The target is the HTH-type transcriptional regulator SarZ.

Target sequence: MTNTTAPDKSLSATKVSNVDLQLCFALYSASLSMTKTYKPLLSKLKLTYPQYLVLLVLWEKDGMTVNSISERLFSDSGTLTPLLKRLEKLGMIQRQRAREDERKVIITLTEAGRLLQTESTNVHSQIACSTGCTITELQALNNQLIMLRTNLIKNLNTV

Starting minibinder sequence: SDELLELLEDHFRDQAEMFEQELKDVKEDEGDEEEKEKDVEAYRRHFFEQAETFEFWKNWLLQ

Predicted structure:
């Protein structure tokens, strides 16, 4: 057999295995669909999706370290640095080493970066419309996804 | 399934284009060559992981 299903166990074990693969793909493909939906809207702002996510974080709280941003985005700080350098080249942020600790790089919005937030309202509205969901449905979905992520991260830390 | 395959193909194509442009930007960036090499390796690793994920789901859909 070239494409073997999971080892046979009880009916519940087999169905759980198949559902797990379907959930994994549902999460993956939903994320791809969301990114694709953002792309034409963000192109008008000359941003990639990861760049937009960084700005969303900074619009909530400016003057963050690179590590703090990576924690908020659940990303590796090593992959974040080149993206931040690109945002700086675009004139949206500034990167400065902290006076008290030259190993810390502080990220602040420029005036252009702050002004770009006004354009994000339109992006948010159009994304919300694209989902075909009510605001209440989107909030419920978001809460369920946060709970799933929190539980998965917690279990990784406990072995 | 043809619609999902198209989604995967479009996404991977977009990611490859973004990766190529970001590598170009890093290589042209002014700064420490050791830091630039670290940035290139981080980008390469990230893209490789995405490519592996894409290939896994593509093969799964084609079964």
């Amino acid at each position: 057999m070239t494409n073997t299903t999971a080892p046979d166990k009880s009916l519940s074990a087999t169905k759980v295995s198949n559902v797990d693969l379907q959930l994994c793909f549902a999460l993956y493909s939903a994320s791809l669909s969301m990114t694709k939906t953002y792309k034409p809207l963000l192109s008008k702002l000359k941003l990639t999706y990861p760049q937009y996510l960084v700005l969303l974080v900074l619009w909530e709280k400016d003057g963050m370290t690179v590590n703090s941003i990576s924690e908020r985005l659940f990303s590796d700080s090593g992959t974040l640095t080149p993206l931040l350098k690109r945002l700086e080249k675009l004139g949206m942020i500034q990167r400065q080493r902290a006076r008290e600790d030259e190993r810390k790089v502080i990220i602040t919005l420029t005036e252009a970066g702050r002004l770009l937030q006004t354009e994000s309202t339109n992006v948010h509205s159009q994304i919300a419309c694209s989902t075909g969901c009510t605001i209440t449905e989107l909030q419920a979905l978001n809460n369920q996804l946060i709970m799933l992520r929190t539980n998965l991260i917690k279990n990784l830390n406990t072995v | 399934s043809d619609e999902l395959l198209e989604l995967l193909e479009d996404h991977f194509r977009d990611q490859a284009e973004m990766f190529e442009q970001e590598l170009k930007d890093v290589k042209e960036d002014e700064g420490d060559e050791e830091e630039k090499e670290k940035d290139v390796e981080a980008y390469r690793r990230h893209f490789f992981e995405q490519a592996e994920t894409f290939e896994f789901w593509k093969n799964w859909l084609l079964q």

All structures here, and every verdict on whether an edit strengthened, weakened or maintained binding, were computed rather than measured.

## Step 1: Positions 26, 29 and 39

V26Y+D29Q+D39W came out behind the starting design in the prediction. The binder's Asp39, on helix 2, had formed a salt bridge with SarZ Lys85, while Val26 on helix 1 and Asp29 in the loop had only grazed the target. The variant could not be placed reliably, so the loss could not be traced to any one edit.

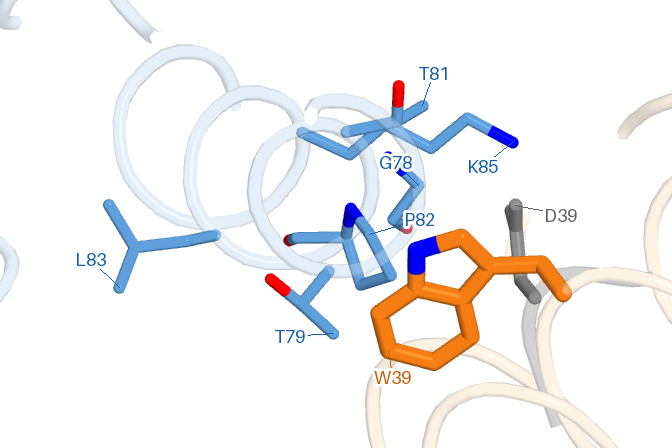
D39W overlaid on the earlier pose, with the old side chain gray, the new one orange, and target residues including Pro82 and Lys85 blue. Here and below, any dashes link polar atoms that lie close in one sampled model; the text counts only contacts that most of the models share.

## Step 2: Position 39

D39N came out ahead in the prediction and became the current lead. Swapping the carboxylate for a neutral amide gave up the salt bridge to target Lys85, and Asn39 settled against target Gly78. The binder's Asp25 also shifted its packing from SarZ Arg86 to Pro82 and Lys85, so the gain may have reflected a broader reseating.

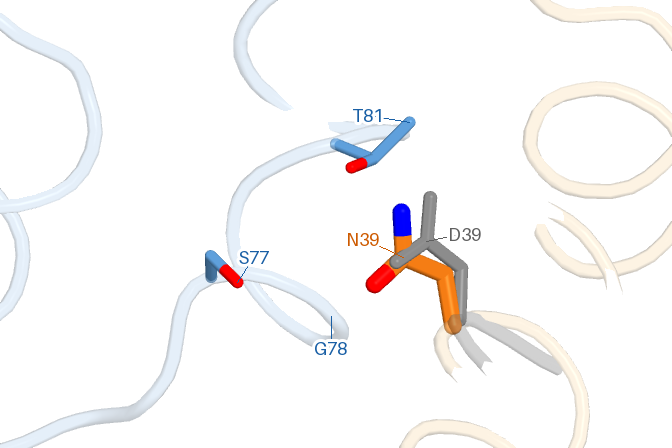
D39N near target Ser77, Gly78 and Thr81, with the old binder overlaid on the new pose.

## Step 3: Position 25

The prediction put D25W behind the current lead. Asp25, on helix 1, had rested against target Pro82 and Lys85, with a backbone hydrogen bond to the latter. The indole lay against target Arg86 instead, and the binder's distant Leu8 lost touch with SarZ Phe25 and Leu32. In this background, fitting the large ring may have disturbed packing elsewhere.

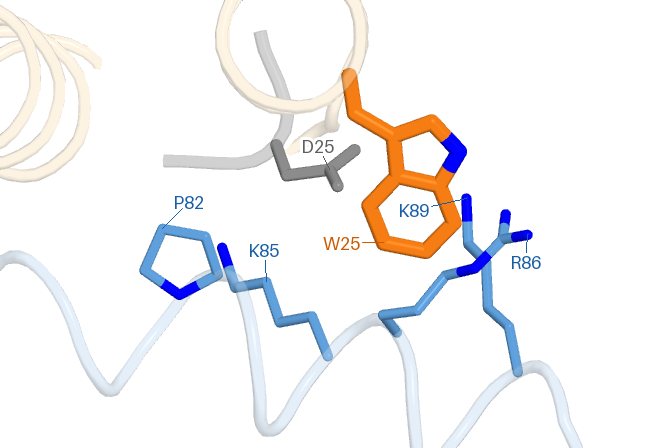
D25W with target Pro82, Lys85, Arg86 and Lys89.

## Step 4: Position 43

Y43W also came out behind in the prediction. On helix 2, Tyr43 had leaned on target Pro82, and tryptophan extended that contact to Thr79 and Leu83. However, the binder's Glu22 and Asp25 both came away from Pro82, suggesting that the larger ring gained surface at its neighbours' expense.

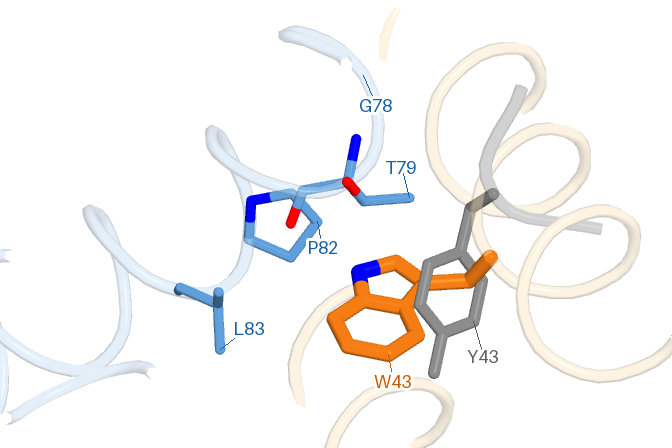
Y43W beside target Thr79, Pro82 and Leu83.

## Step 5: Positions 22, 25 and 43

E22K+D25S+Y43L fell far behind in the prediction. Glu22 and Asp25 on helix 1 and Tyr43 on helix 2 had all converged on target Pro82. Changing them together may have undone that patch, but no trustworthy pose emerged to show what the new side chains did.

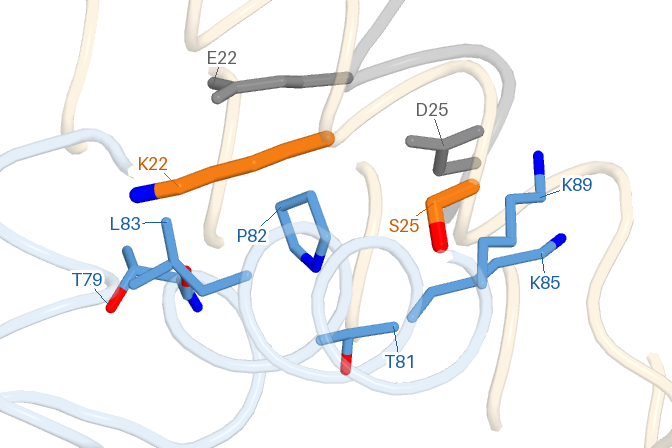
D25S and E22K overlaid on the earlier pose, near target Pro82, Lys85 and Lys89.

## Step 6: Positions 11, 30 and 53

With H11T+E30D+T53K, the design came out behind in the prediction. Thr11 on helix 1 still met target Leu32, and Lys53 on helix 2 still met target Tyr28, while shortening loop residue 30 removed a faint contact with target Arg97. The binder's Glu35 also lost its salt bridge to that arginine. No edit could be singled out.

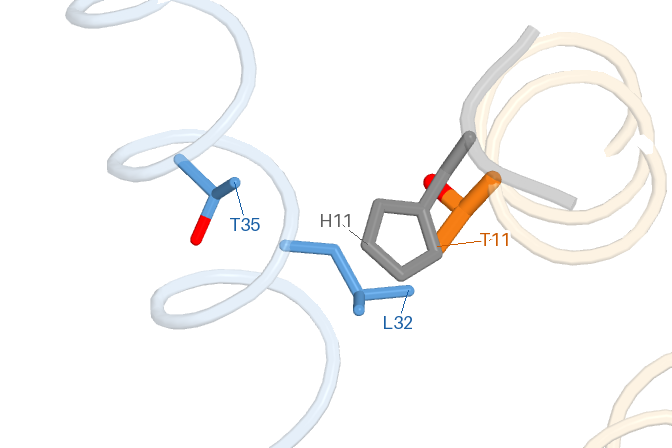
H11T beside target Leu32 and Thr35.

## Step 7: Position 29

D29P trailed the current lead in the prediction. From the loop, Asp29 had touched target Thr81 and paired with target Arg95, whereas proline made no lasting contact. Proline removes the charge and restricts the backbone, and either could have mattered. A new salt bridge from binder Glu28 to SarZ Lys89 evidently did not compensate.

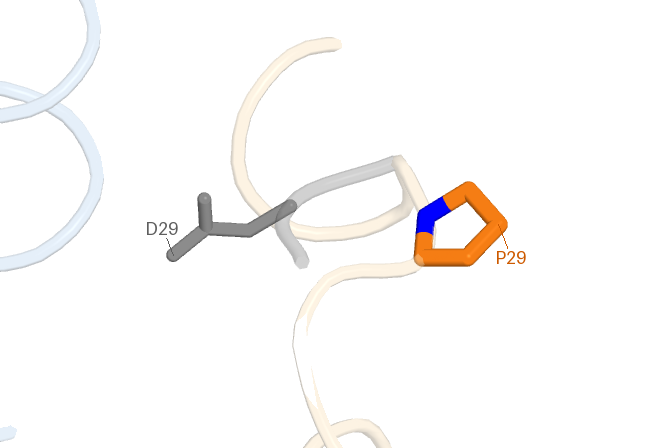
D29P, with the old binder overlaid on the new pose.

## Step 8: Positions 29, 35 and 43

D29E+E35Y+Y43V came out behind in the prediction. Glu29 preserved the loop's salt bridge to target Arg95, but helix 2 gave up contacts. Tyr35 could not replace Glu35's ion pair with target Arg97, and the short Val43 no longer reached target Pro82. Either loss was a plausible cause.

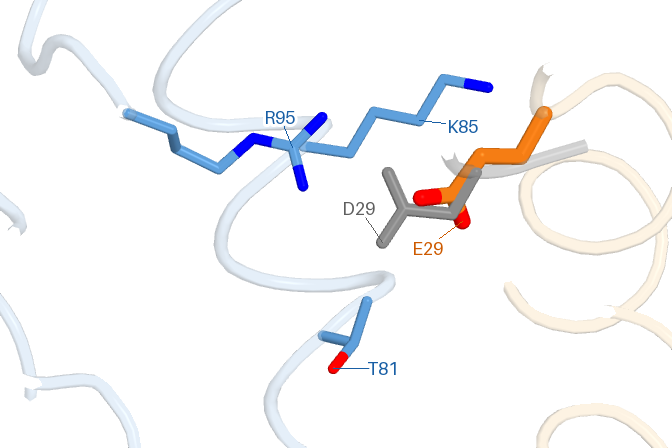
D29E with target Thr81, Lys85 and Arg95.

## Step 9: Position 31

The prediction placed G31Y behind the current lead. The loop glycine had merely brushed target Arg97, and tyrosine added packing against target Arg95. Meanwhile, binder Leu7 parted from SarZ Ser33 and Lys36. Glycine allows backbone angles that tyrosine disfavors, so the new contact may have come at the price of a strained loop.

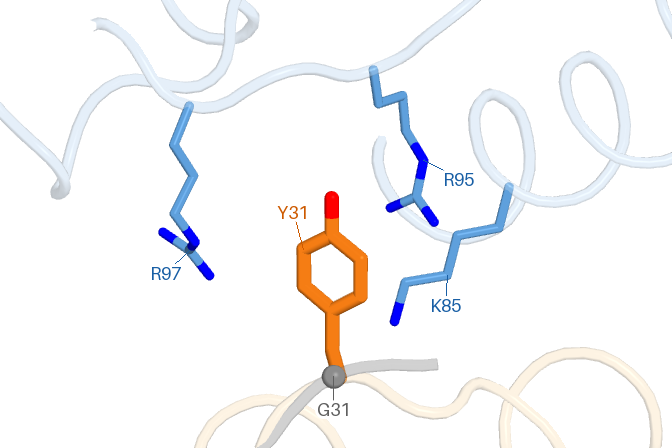
G31Y near target Lys85, Arg95 and Arg97, with the old binder overlaid on the new pose.

## Step 10: Position 11

H11S came out ahead in the prediction and joined D39N in the current lead. Serine kept histidine's contact with target Leu32. The binder's Asp14 gained packing against SarZ Lys39 and its Asp29 formed a salt bridge with SarZ Lys85, although its Glu22 and Asp25 left target Pro82. A smaller side chain perhaps let helix 1 sit more comfortably. The similar threonine in step 6 had come with other edits, which obscured its own effect.

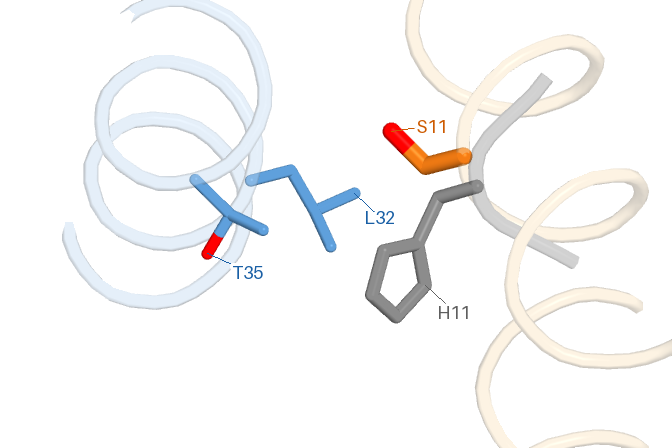
H11S beside target Leu32 and Thr35.

## Step 11: Position 8

L8K landed far behind in the prediction. Leu8, on helix 1, had nestled among target Phe25, Tyr28 and Leu32. The variant yielded no dependable pose, but the likely explanation was the cost of pushing a charged amine into that hydrophobic patch.

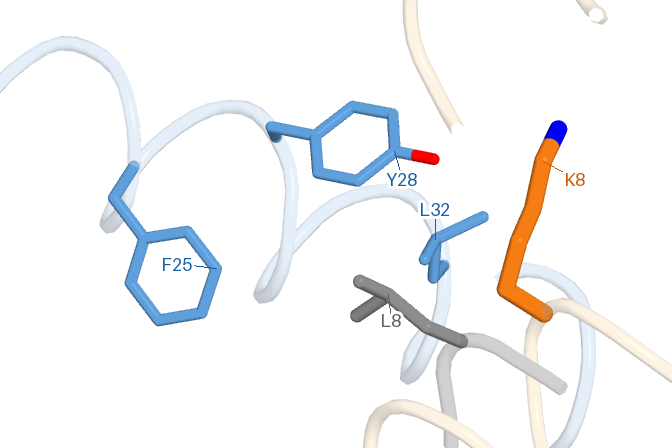
L8K with target Phe25, Tyr28 and Leu32.

## Step 12: Position 7

L7S, too, came out far behind in the prediction. Leu7 had covered target Leu32 from helix 1, whereas serine only skimmed target Lys36. A small polar side chain, welcome at position 11, apparently could not supply the nonpolar surface needed one helical turn earlier.

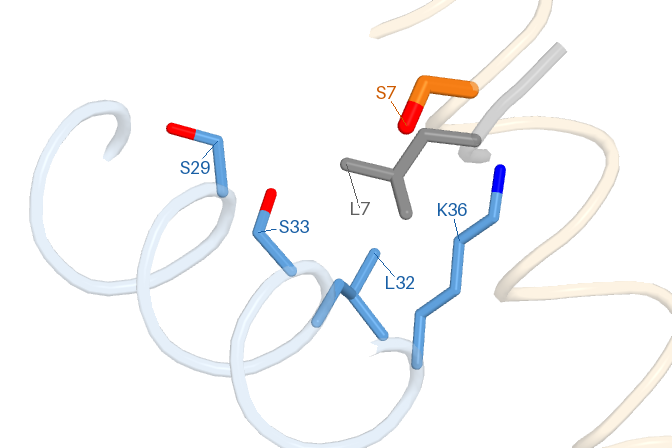
L7S with target Ser29, Leu32, Ser33 and Lys36.

## Step 13: Positions 7, 57 and 61

The prediction left L7S+W57F+L61M far behind the current lead. Ser7 again missed target Leu32. On helix 2, Phe57 retained tryptophan's contacts with SarZ Cys24, Phe25 and Tyr28 but not Leu21, and Met61 stayed against Phe25. Since L7S alone had done large damage, the result said little about the other two edits.

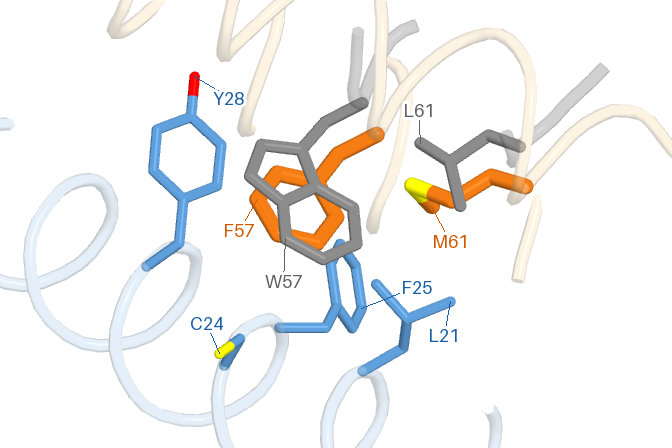
W57F and L61M with target Leu21, Cys24, Phe25 and Tyr28.

## Step 14: Positions 4, 25 and 39

L4D+D25W+N39D came out far ahead in the prediction and became the current lead, keeping H11S and undoing D39N. Near the start of helix 1, Asp4 touched target Phe25 as leucine had. Trp25 replaced a salt bridge to target Arg86 with packing against it, a pairing that suits an indole and a flat, cationic guanidinium. The restored Asp39 met target Pro82, and both it and binder Glu35 formed salt bridges with target Lys85.

D25W had lost on its own in step 3, and asparagine had beaten aspartate at position 39 in step 2. Their value may therefore have depended on the surrounding sequence, or L4D may have contributed much of the gain. This step could not separate those possibilities.

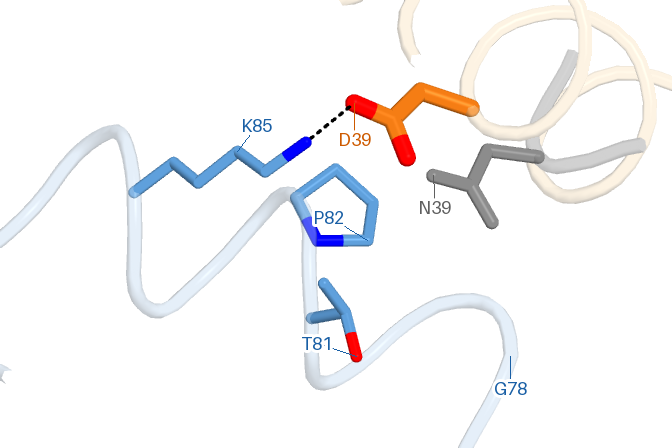
N39D with target Gly78, Thr81, Pro82 and Lys85.

## Step 15: Position 25

W25E dropped far behind in the prediction. Glutamate still lay against target Arg86 and even formed a salt bridge with it, while binder Ala42 slipped off target Gly78. In this background, the broad ring seemed to be worth more than a complementary charge, perhaps because exposed ion pairs must compete with water.

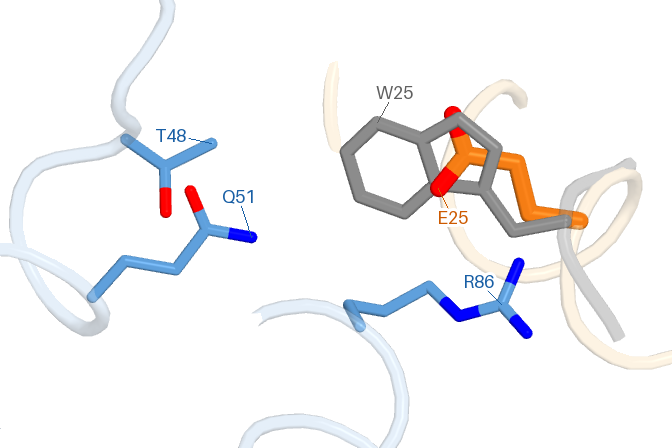
W25E with target Thr48, Gln51 and Arg86.

## Step 16: Position 42

A42I came out about level in the prediction and was not carried forward. On helix 2, alanine had sat against target Gly78 and Thr79, while isoleucine touched Thr79 and Pro82. The binder's His46 lost its own contact with Thr79, so the added bulk appeared simply to redistribute the packing.

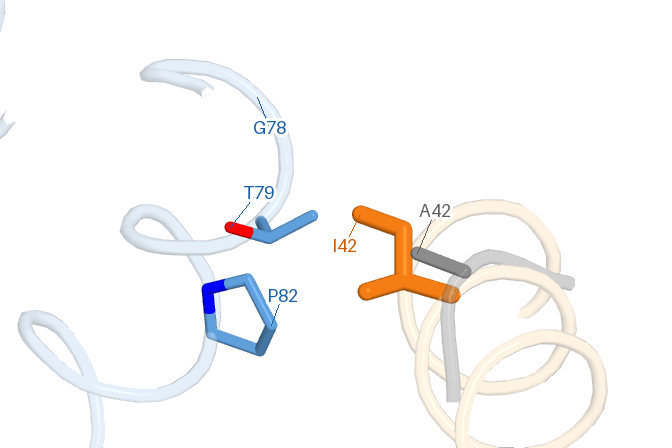
A42I beside target Gly78, Thr79 and Pro82.

## Step 17: Leucine at position 57

W57L finished far behind the current lead in the prediction. Trp57 had spanned target Leu21, Cys24, Phe25 and Tyr28, but leucine reached only Phe25 and Tyr28. On the other helix, binder Leu7 also lost SarZ Ser29 and Leu32. Hydrophobic character alone seemed insufficient without the indole's reach.

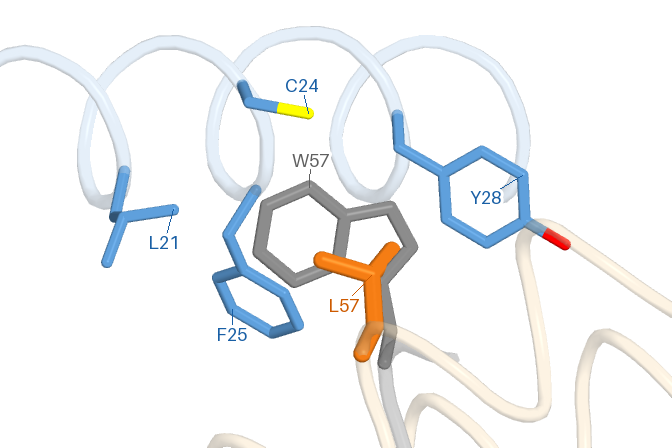
W57L with target Leu21, Cys24, Phe25 and Tyr28.

## Step 18: Histidine at position 57

W57H likewise came out far behind in the prediction. The smaller, more polar ring kept target Cys24, Phe25 and Tyr28 but missed Leu21, and binder Leu7 again came loose. New salt bridges from helix 1 to SarZ Lys36 and Lys39 did not rescue the design, which suggested that nonpolar coverage mattered more.

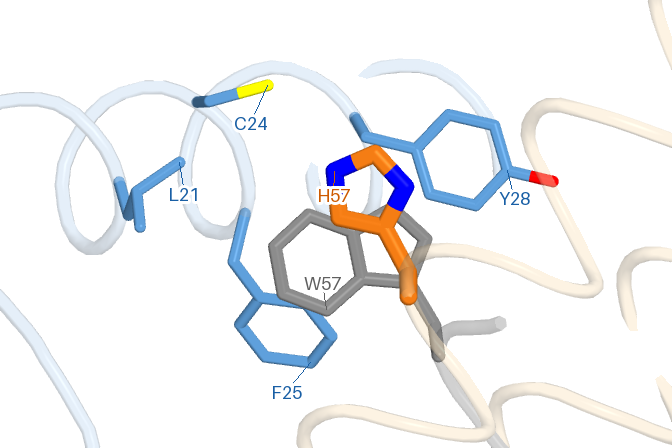
W57H with target Leu21, Cys24, Phe25 and Tyr28.

## Step 19: Positions 7, 42 and 53

The prediction put L7V+A42Q+T53Y far behind. Val7 lost leucine's hold on target Ser29 and Leu32, Gln42 kept target Gly78 but not Thr79, and Tyr53 met target Tyr28 as threonine had. Harm from shortening residue 7 would fit step 12, although the other edits could have contributed.

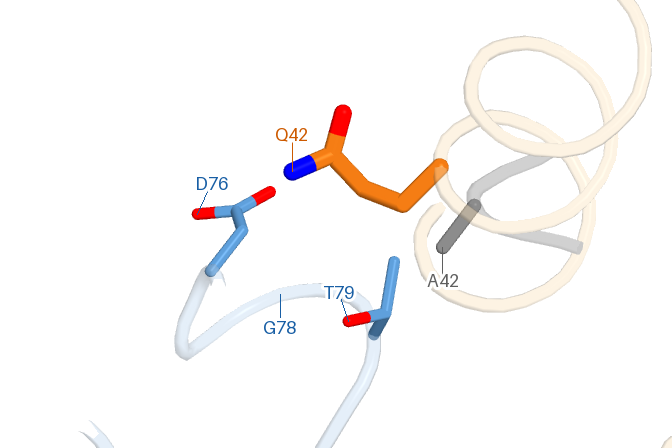
A42Q near target Asp76, Gly78 and Thr79.

## What SarZ wants from a binder

The best design came from step 14. It carried L4D+H11S+D25W relative to the start and came out far ahead of it in the prediction, with a confidently modelled interface.

Final sequence: SDEDLELLEDSFRDQAEMFEQELKWVKEDEGDEEEKEKDVEAYRRHFFEQAETFEFWKNWLLQ

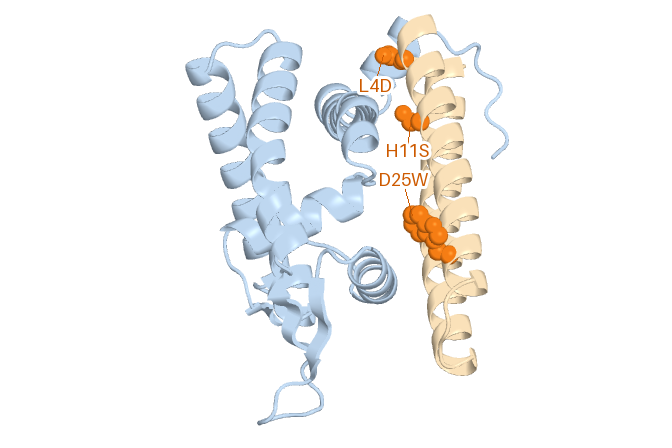
The whole final complex, with the target pale blue, the binder pale orange, and side chains that differ from the start as orange spheres.

The predictions favored generous nonpolar coverage of the SarZ helix bearing Leu21, Cys24, Phe25, Tyr28 and Leu32. On the binder, that meant leucines at 7 and 8 and tryptophan at 57, flanked by Thr53, Trp60 and Leu61. Serine was preferred to histidine at 11, and aspartate was at least accommodated at 4.

Around the target's Pro82, Lys85 and Arg86, they favored aromatic packing combined with acidic partners. The binder's Tyr43 covered SarZ Thr79 and Pro82, its Trp25 lay against Arg86, its Asp29 paired with that arginine, and its Glu35 and Asp39 paired with Lys85. Trp25 and Asp39 came out ahead only together, alongside Asp4 and Ser11, while position 42 accepted alanine or isoleucine.

The predictions argued against a charge at binder position 8, a shorter side chain at 7, leucine or histidine at 57, tryptophan at 43, glutamate in place of Trp25, and proline at 29 or tyrosine at 31 in the loop. Above all, they disfavored giving up hydrophobic or aromatic packing, even when new salt bridges appeared in exchange.